# Designing an antibody Fv against a DUF4399 domain-containing protein

Target, a gammaproteobacterial DUF4399 domain-containing protein: MDKTFKVKFGVEGIALAPAGDQTANTGHHHLLIDVDQLPAENLPIPMDANHLHFGKAQTETEVTLTPGKHTLQLELGDKNHVPFNPVIVSKKITVTVK

Starting Fv, with VH and VL each numbered sequentially: VH: QVQLVQSGPEVKKPGASVKVSCKASGYTFALRIISWVRQAPGQGLEWLGWILPGNGETNYAQKFQGRVTMTTDTSTSTASMELRSLRSDDTAVYYCARRPILEVDEDGKYSLYDGAPWGQGTLVTVSS VL: DIQMTQSPVSLSASVGDRVTITCRASQSVGKSLNWYQQKPGRAPKLLIYYGSNLNTGGPSRFSGRGSETEFSLTISSLQPEDFATYYCQQDYDDPWTFGQGTKLEIK

The predicted pose of the binder on its target:
Amino acid sequence: MDKTFKVKFGVEGIALAPAGDQTANTGHHHLLIDVDQLPAENLPIPMDANHLHFGKAQTETEVTLTPGKHTLQLELGDKNHVPFNPVIVSKKITVTVK
Amino acid sequence: QVQLVQSGPEVKKPGASVKVSCKASGYTFALRIISWVRQAPGQGLEWLGWILPGNGETNYAQKFQGRVTMTTDTSTSTASMELRSLRSDDTAVYYCARRPILEVDEDGKYSLYDGAPWGQGTLVTVSS
Amino acid sequence: DIQMTQSPVSLSASVGDRVTITCRASQSVGKSLNWYQQKPGRAPKLLIYYGSNLNTGGPSRFSGRGSETEFSLTISSLQPEDFATYYCQQDYDDPWTFGQGTKLEIK
Repeated sequence: MDKTFKVKFGVEGIALAPAGDQTANTGHHHLLIDVDQLPAENLPIPMDANHLHFGKAQTETEVTLTPGKHTLQLELGDKNHVPFNPVIVSKKITVTVK
Repeated sequence: QVQLVQSGPEVKKPGASVKVSCKASGYTFALRIISWVRQAPGQGLEWLGWILPGNGETNYAQKFQGRVTMTTDTSTSTASMELRSLRSDDTAVYYCARRPILEVDEDGKYSLYDGAPWGQGTLVTVSS
Repeated sequence: DIQMTQSPVSLSASVGDRVTITCRASQSVGKSLNWYQQKPGRAPKLLIYYGSNLNTGGPSRFSGRGSETEFSLTISSLQPEDFATYYCQQDYDDPWTFGQGTKLEIK
């Protein structure tokens, strides 16, 4: 059974920048779901079911996952969806869906 | 461990070409840019360009356009830089290097994701 | 291209001194500024990344600060092993560009 739950950027163990870092405030969050290898440098981050783009400074989203273990990680991209230089990512977290 | 290991020193005559290789290990070679940087005797660091191994895309410094070719072999995780029409002022140590990737923890503190390695350098000497 | 201007070009100081090296970018690089230490015959070694972050294993006497166009590297109490050439480098935009280097000589 799939389960929907909220992922809060910077609250549920996923953070991209310290408080006051303006780079995170101007960037776009990309939520990587079950992505083992970070996307290629210098190319747009994919936009598909495993790579969700949030371009409006959202602080949270709802995610629906199948049963089992899944990984979540944030990556910062620019307005063209290209990773910043340097590339900035959150720590990867694991969630288990019953 | 992430490592970049370069080929050995070269001695060339003016007008010849040189190819320096850089073998990568410890990460997914196709996904990370490899930059090439050189340092002539007596100082500064000079960027030659980069290659993205997965698709072969390159970006060369204007000074080296027409003289440099960067290639990769993903089956051996090896990047190569060829510099043609060598002159004595091309004498330098040539480095391959990878860009850093930053990781941010829950407290907002930065660390390096998997390092920012440089190869050990390859001396290329151009003399008559 | 973003030009990086480093000052001073060379510096002589005594063990225990506080040393500051500056780096100015011709246009904003945000925080995308790195500092390298290079000893003779060796590859450059990443010391400070993203403006102010000390690389793992680096001595705590090294600190970086700044953003946008003005950056500095400070050594709070100079040690004999700090004899080296220091380079700033921006990785905000292509091409990578480096400062001309600061040769630090320990008396």

All structures and binding effects here are computed predictions, not measurements.

## Round 1: VL K31I

What is the predicted binding consequence of VL K31I?

Result: Greatly reduced binding. VL Lys31, in CDR-L1, only grazes target Asp21, yet isoleucine leaves no reliable pose. Positive charge near that carboxylate may matter.

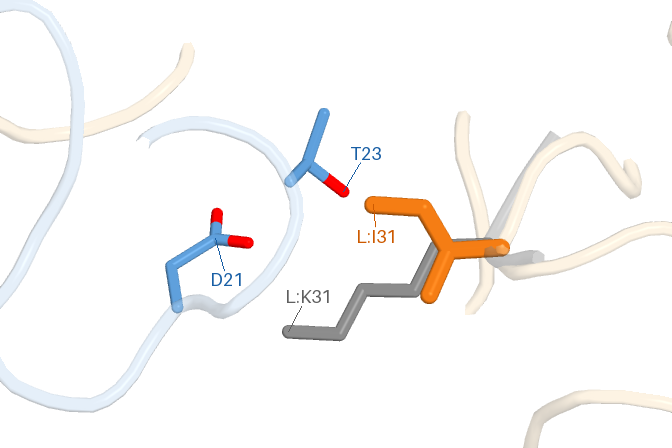
VL K31I on the earlier pose near target Asp21 and Thr23, with the old side chain gray, the new orange and the target blue. Each close-up shows one of several predicted models, with close polar atoms joined by dashes; a bond that most other predictions lack is treated as absent in the text.

## Round 2: VH I101E/VL Y50R

Is VH I101E/VL Y50R a predicted improvement?

Result: No, a large step backward. VH Ile101 (CDR-H3) rests on target Leu38 and Val87, and VL Tyr50 (CDR-L2) on target Pro86. The variant docks uncertainly, perhaps because charges suit these nonpolar surfaces poorly.

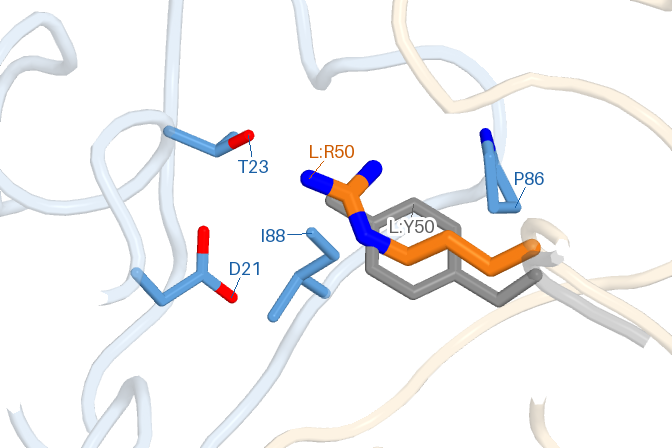
VL Y50R on the earlier pose near target Asp21 and Pro86.

## Round 3: VH R99T

In which direction does VH R99T push predicted binding?

Result: Sharply downward. VH Arg99, in CDR-H3, hydrogen-bonds to target Asn85. Threonine gives no dependable pose, plausibly for lack of arginine's reach and charge.

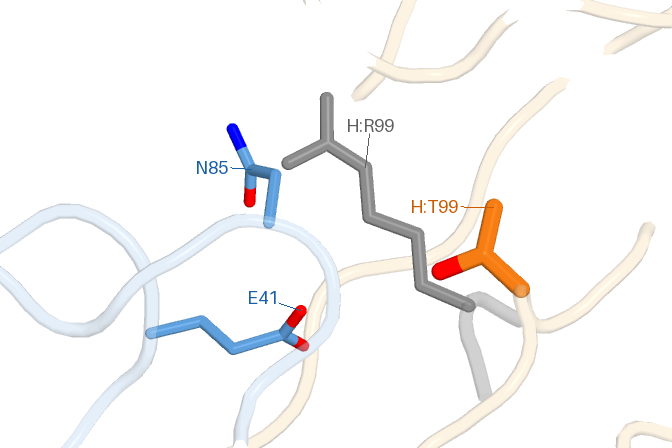
VH R99T on the earlier pose near target Glu41 and Asn85.

## Round 4: VH L31Y/D107S

Is predicted binding increased, decreased or unchanged by VH L31Y/D107S?

Result: Increased, making this the working design. Like leucine, VH Tyr31 (CDR-H1) lies against target Gln37 and Ala40 and bonds backbone to backbone with Glu41. VH 107 (CDR-H3) makes no lasting contact either way. VH Arg99 loses its hydrogen bond to target Asn85, and VH Val104 leaves target Ala15, so the contacts do not explain the gain.

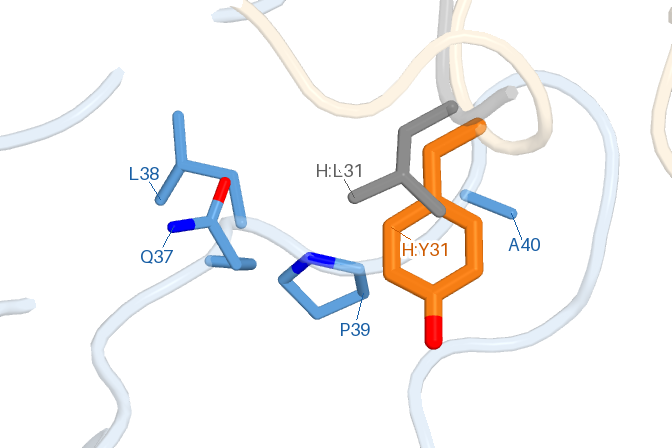
VH L31Y beside target Gln37 and Ala40.

## Round 5: VH Y31L/Y113R

What is the predicted binding consequence of VH Y31L/Y113R?

Result: Reduced binding. VH Leu31 keeps target Ala40 but loses Gln37. In CDR-H3, VH Tyr113 covers target Leu38 and Val89, whereas arginine only brushes Leu38 and Gln73. Either loss could outweigh VH Arg99's restored bond to target Asn85.

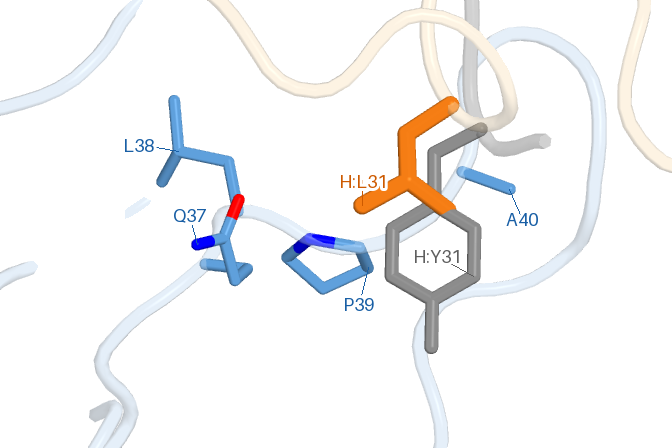
VH Y31L beside target Gln37 and Ala40.

## Round 6: VH Y31L/E103S

Is VH Y31L/E103S a predicted improvement on the working design?

Result: No, a step backward. VH Leu31 again loses target Gln37. VH Glu103 (CDR-H3) lies along target Val89 and Lys91, which the shorter serine hardly reaches. Two setbacks sharing Y31L suggest tyrosine helps, though neither isolates it.

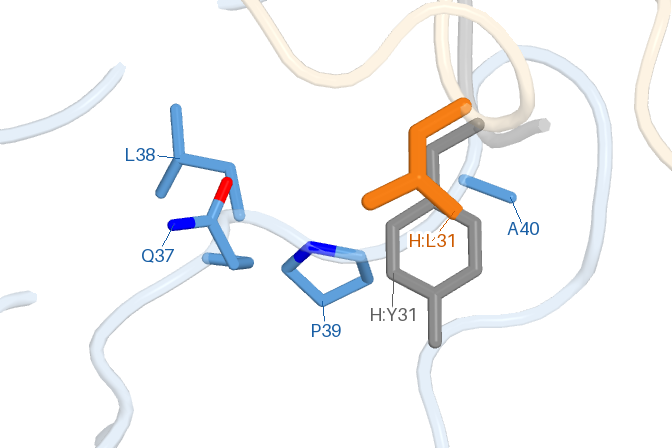
VH Y31L beside target Gln37 and Ala40.

## Round 7: VH L102G/V104P

Which way does VH L102G/V104P push predicted binding?

Result: Sharply downward, with no reliable pose. In CDR-H3, VH Leu102 contacts target Pro86 and Ile88, and VH Val104 contacts target Leu16. Their backbones pair with target Val87, Val89 and Lys91. Glycine removes a side chain and proline a backbone NH, so either could disrupt this strand-like pairing.

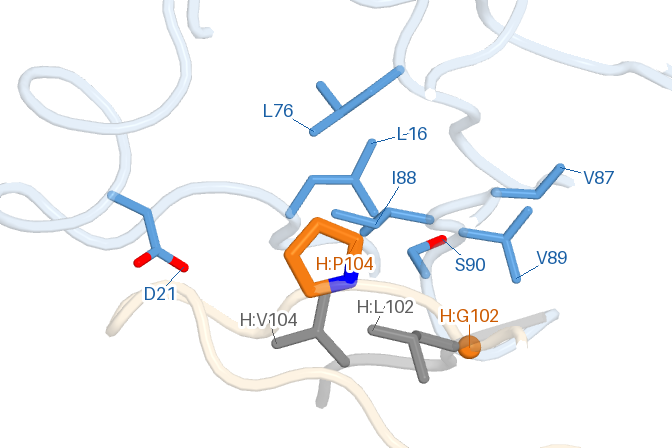
VH L102G/V104P on the earlier pose near target Leu16 and Val87 to Ser90.

## Round 8: VH R99Q

Is predicted binding increased, decreased or unchanged by VH R99Q?

Result: Greatly decreased. VH Arg99 now rests against target Glu41 and Asn85. Glutamine can hydrogen-bond but yields no convincing pose, suggesting that polarity alone is insufficient.

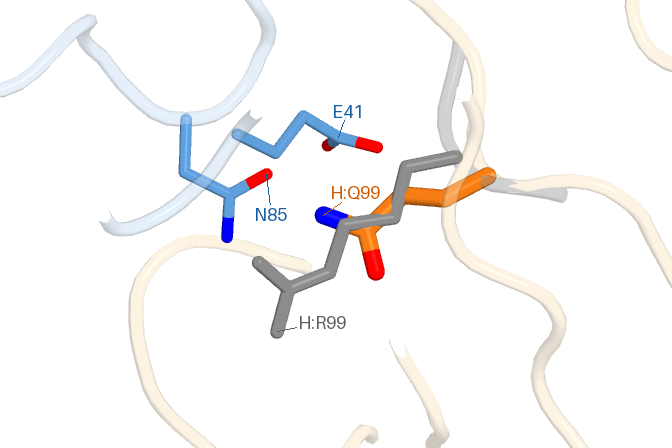
VH R99Q on the earlier pose near target Glu41 and Asn85.

## Round 9: VH L102N/VL Y50S

What is the predicted binding consequence of VH L102N/VL Y50S?

Result: Greatly reduced binding, with uncertain placement. Both original residues touch target Pro86, and VH Leu102 also meets target Ile88. The polar replacements probably cover this hydrophobic patch poorly.

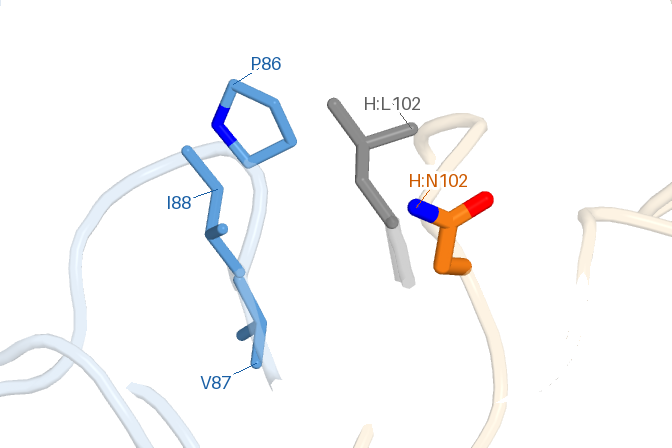
VH L102N on the earlier pose near target Pro86 and Ile88.

## Round 10: VH R99D/G108S

Is VH R99D/G108S a predicted improvement?

Result: No, a large step backward, without a trustworthy pose. VH Gly108 (CDR-H3) only skims target Pro18. Aspartate at VH 99 would put negative charge beside target Glu41, the likelier cause given the other replacements of this arginine.

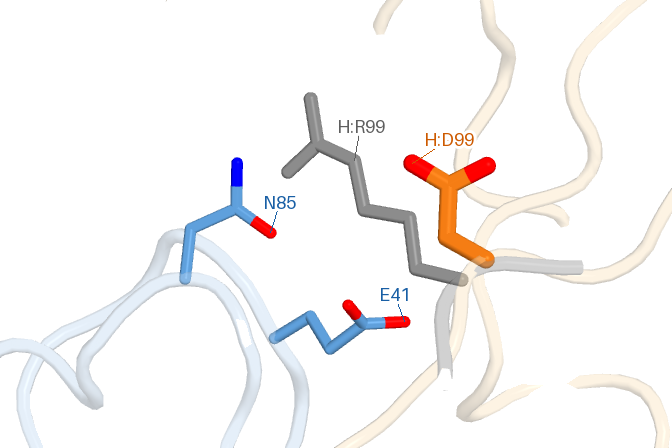
VH R99D on the earlier pose near target Glu41 and Asn85.

## Round 11: VL S32L/Y92L

Which way does VL S32L/Y92L push predicted binding?

Result: Nowhere; it stays about level, and the working design stands. At VL 32 (CDR-L1), leucine settles against target Asn85 and Pro86, which serine only grazes. VL 92 (CDR-L3) still just brushes Asn85. Two losses may offset the added packing: VH Trp50's contact with target Asn42 and VH Val104's backbone bond to target Lys91.

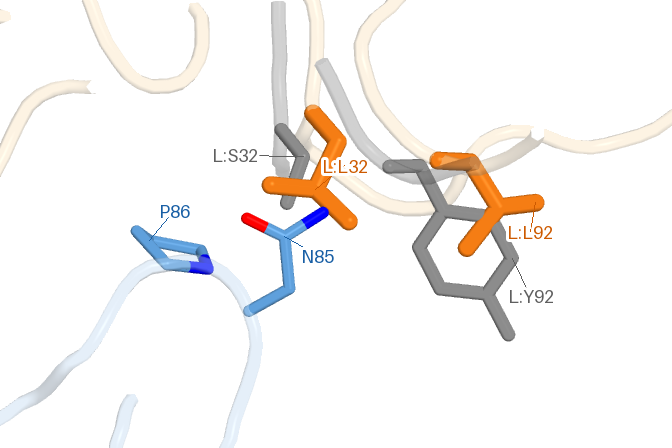
VL S32L/Y92L beside target Asn85 and Pro86.

## Round 12: VL S32V/D91L

Is predicted binding increased, decreased or unchanged by VL S32V/D91L?

Result: Increased, and both changes join the working design. VL Val32 gives target Pro86 a nonpolar partner. VL Leu91 (CDR-L3) sheds a charge but keeps the backbone bond to target Asn85, and VL Tyr92 adds another. These gains may outweigh VH packing lost at target Glu41, Asn42 and Asn85, though neither change is tested alone.

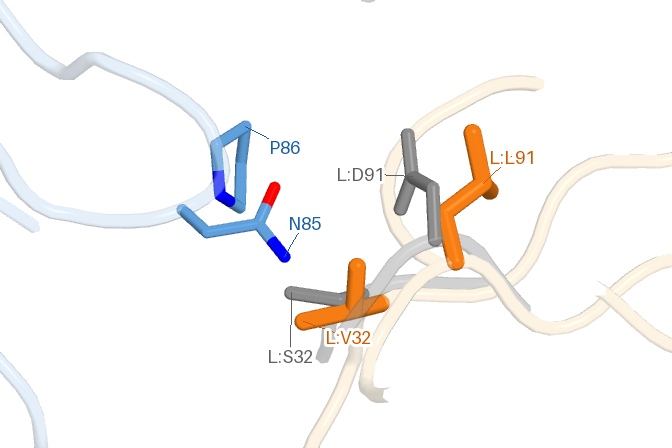
VL S32V/D91L beside target Asn85 and Pro86.

## Round 13: VH R32M/V104W

What is the predicted binding consequence of VH R32M/V104W?

Result: Greatly reduced binding. VH Arg32 (CDR-H1) hydrogen-bonds to the backbone of target Leu38 and Pro39, while methionine merely leans on Glu41. VH Val104 touches target Pro18, whereas tryptophan also reaches Leu16, His29, Leu74, Leu76 and Ile88. These extra contacts do not rescue the variant, which may suffer from crowding or from losing the arginine's bonds.

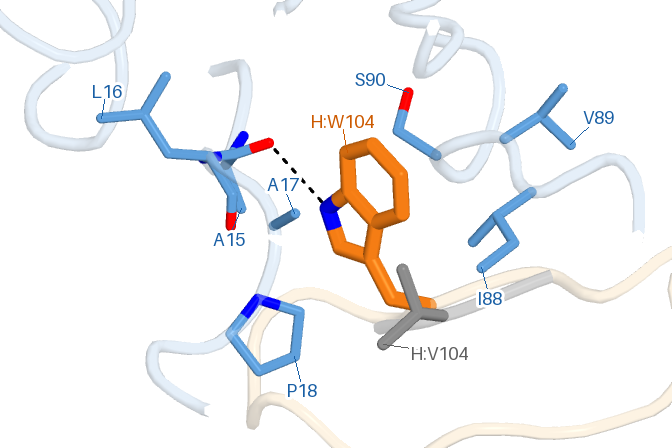
VH V104W among target Ala15 to Pro18 and Ile88 to Ser90.

## Round 14: VH Y31L/L102D

Is VH Y31L/L102D a predicted improvement?

Result: No, a large step backward, with no dependable pose. The ring over target Gln37 and Ala40 goes, and a carboxylate would face target Pro86 and Ile88. Earlier Y31L variants stay docked, so L102D is the stronger suspect.

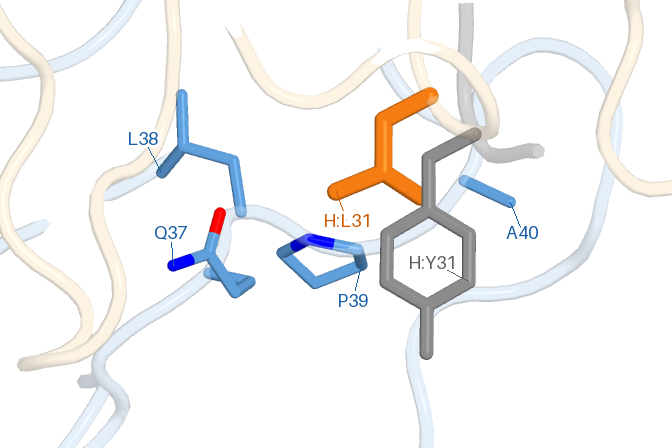
VH Y31L on the earlier pose near target Gln37 and Ala40.

## Round 15: VH Y110L/Y113F

Which way does VH Y110L/Y113F push predicted binding?

Result: Sharply downward, with uncertain docking. VH Tyr110 (CDR-H3) has no persistent contact in the working design, and phenylalanine retains the ring with which VH Tyr113 covers target Leu38 and Val89. The contacts leave this drop unexplained.

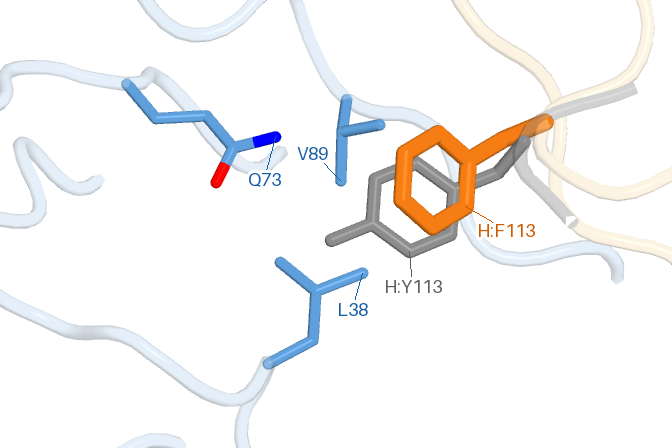
VH Y113F near target Leu38, Gln73 and Val89.

## Round 16: VL D94S

Is predicted binding increased, decreased or unchanged by VL D94S?

Result: Increased, and the change is kept. Neither residue at this CDR-L3 position holds a target contact. However, VH Arg99 gains a salt bridge to target Glu41, VH Arg32 packs against Glu41, and VH Tyr31 reaches target Pro39. Removing negative charge may indirectly ease the approach to Glu41.

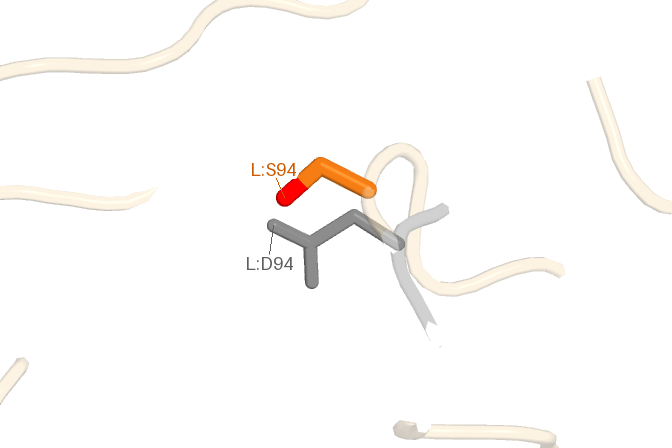
VL D94S, with no target residue close enough to show.

## What this target wants

The best design carries VH L31Y/D107S and VL S32V/D91L/D94S, and is predicted, with a confident interface, to bind far better than the start.

Final sequence: VH: QVQLVQSGPEVKKPGASVKVSCKASGYTFAYRIISWVRQAPGQGLEWLGWILPGNGETNYAQKFQGRVTMTTDTSTSTASMELRSLRSDDTAVYYCARRPILEVDESGKYSLYDGAPWGQGTLVTVSS VL: DIQMTQSPVSLSASVGDRVTITCRASQSVGKVLNWYQQKPGRAPKLLIYYGSNLNTGGPSRFSGRGSETEFSLTISSLQPEDFATYYCQQLYDSPWTFGQGTKLEIK

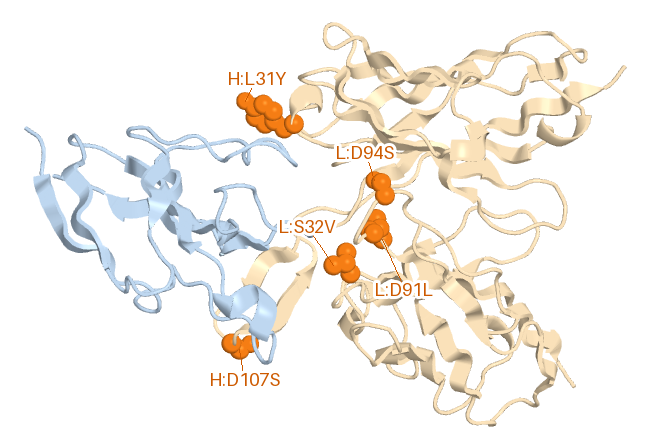
The final complex, with the target pale blue, the binder pale orange and changed side chains as orange spheres.

The predictions favor a CDR-H3 backbone paired with target Val87 and Val89, flanked by nonpolar side chains at VH 101, 102 and 104 and by Glu103 along target Lys91. They favor tyrosines at VH 31, 110 and 113 and VL 50, and compact hydrophobic cover for target Pro86 from VL 32. Arginine suits VH 99, facing target Glu41 and Asn85, and VH 32, facing the target's Leu38–Pro39 backbone. Lysine suits VL 31, near target Gly20 and Asp21.

Many of these preferences rest on paired changes, while the clearest single-change evidence supports VH Arg99, VL Lys31 and VL Ser94. The predictions argue against replacing these, putting polar or charged groups on the hydrophobic patches, or placing glycine, proline or tryptophan in the paired CDR-H3 segment.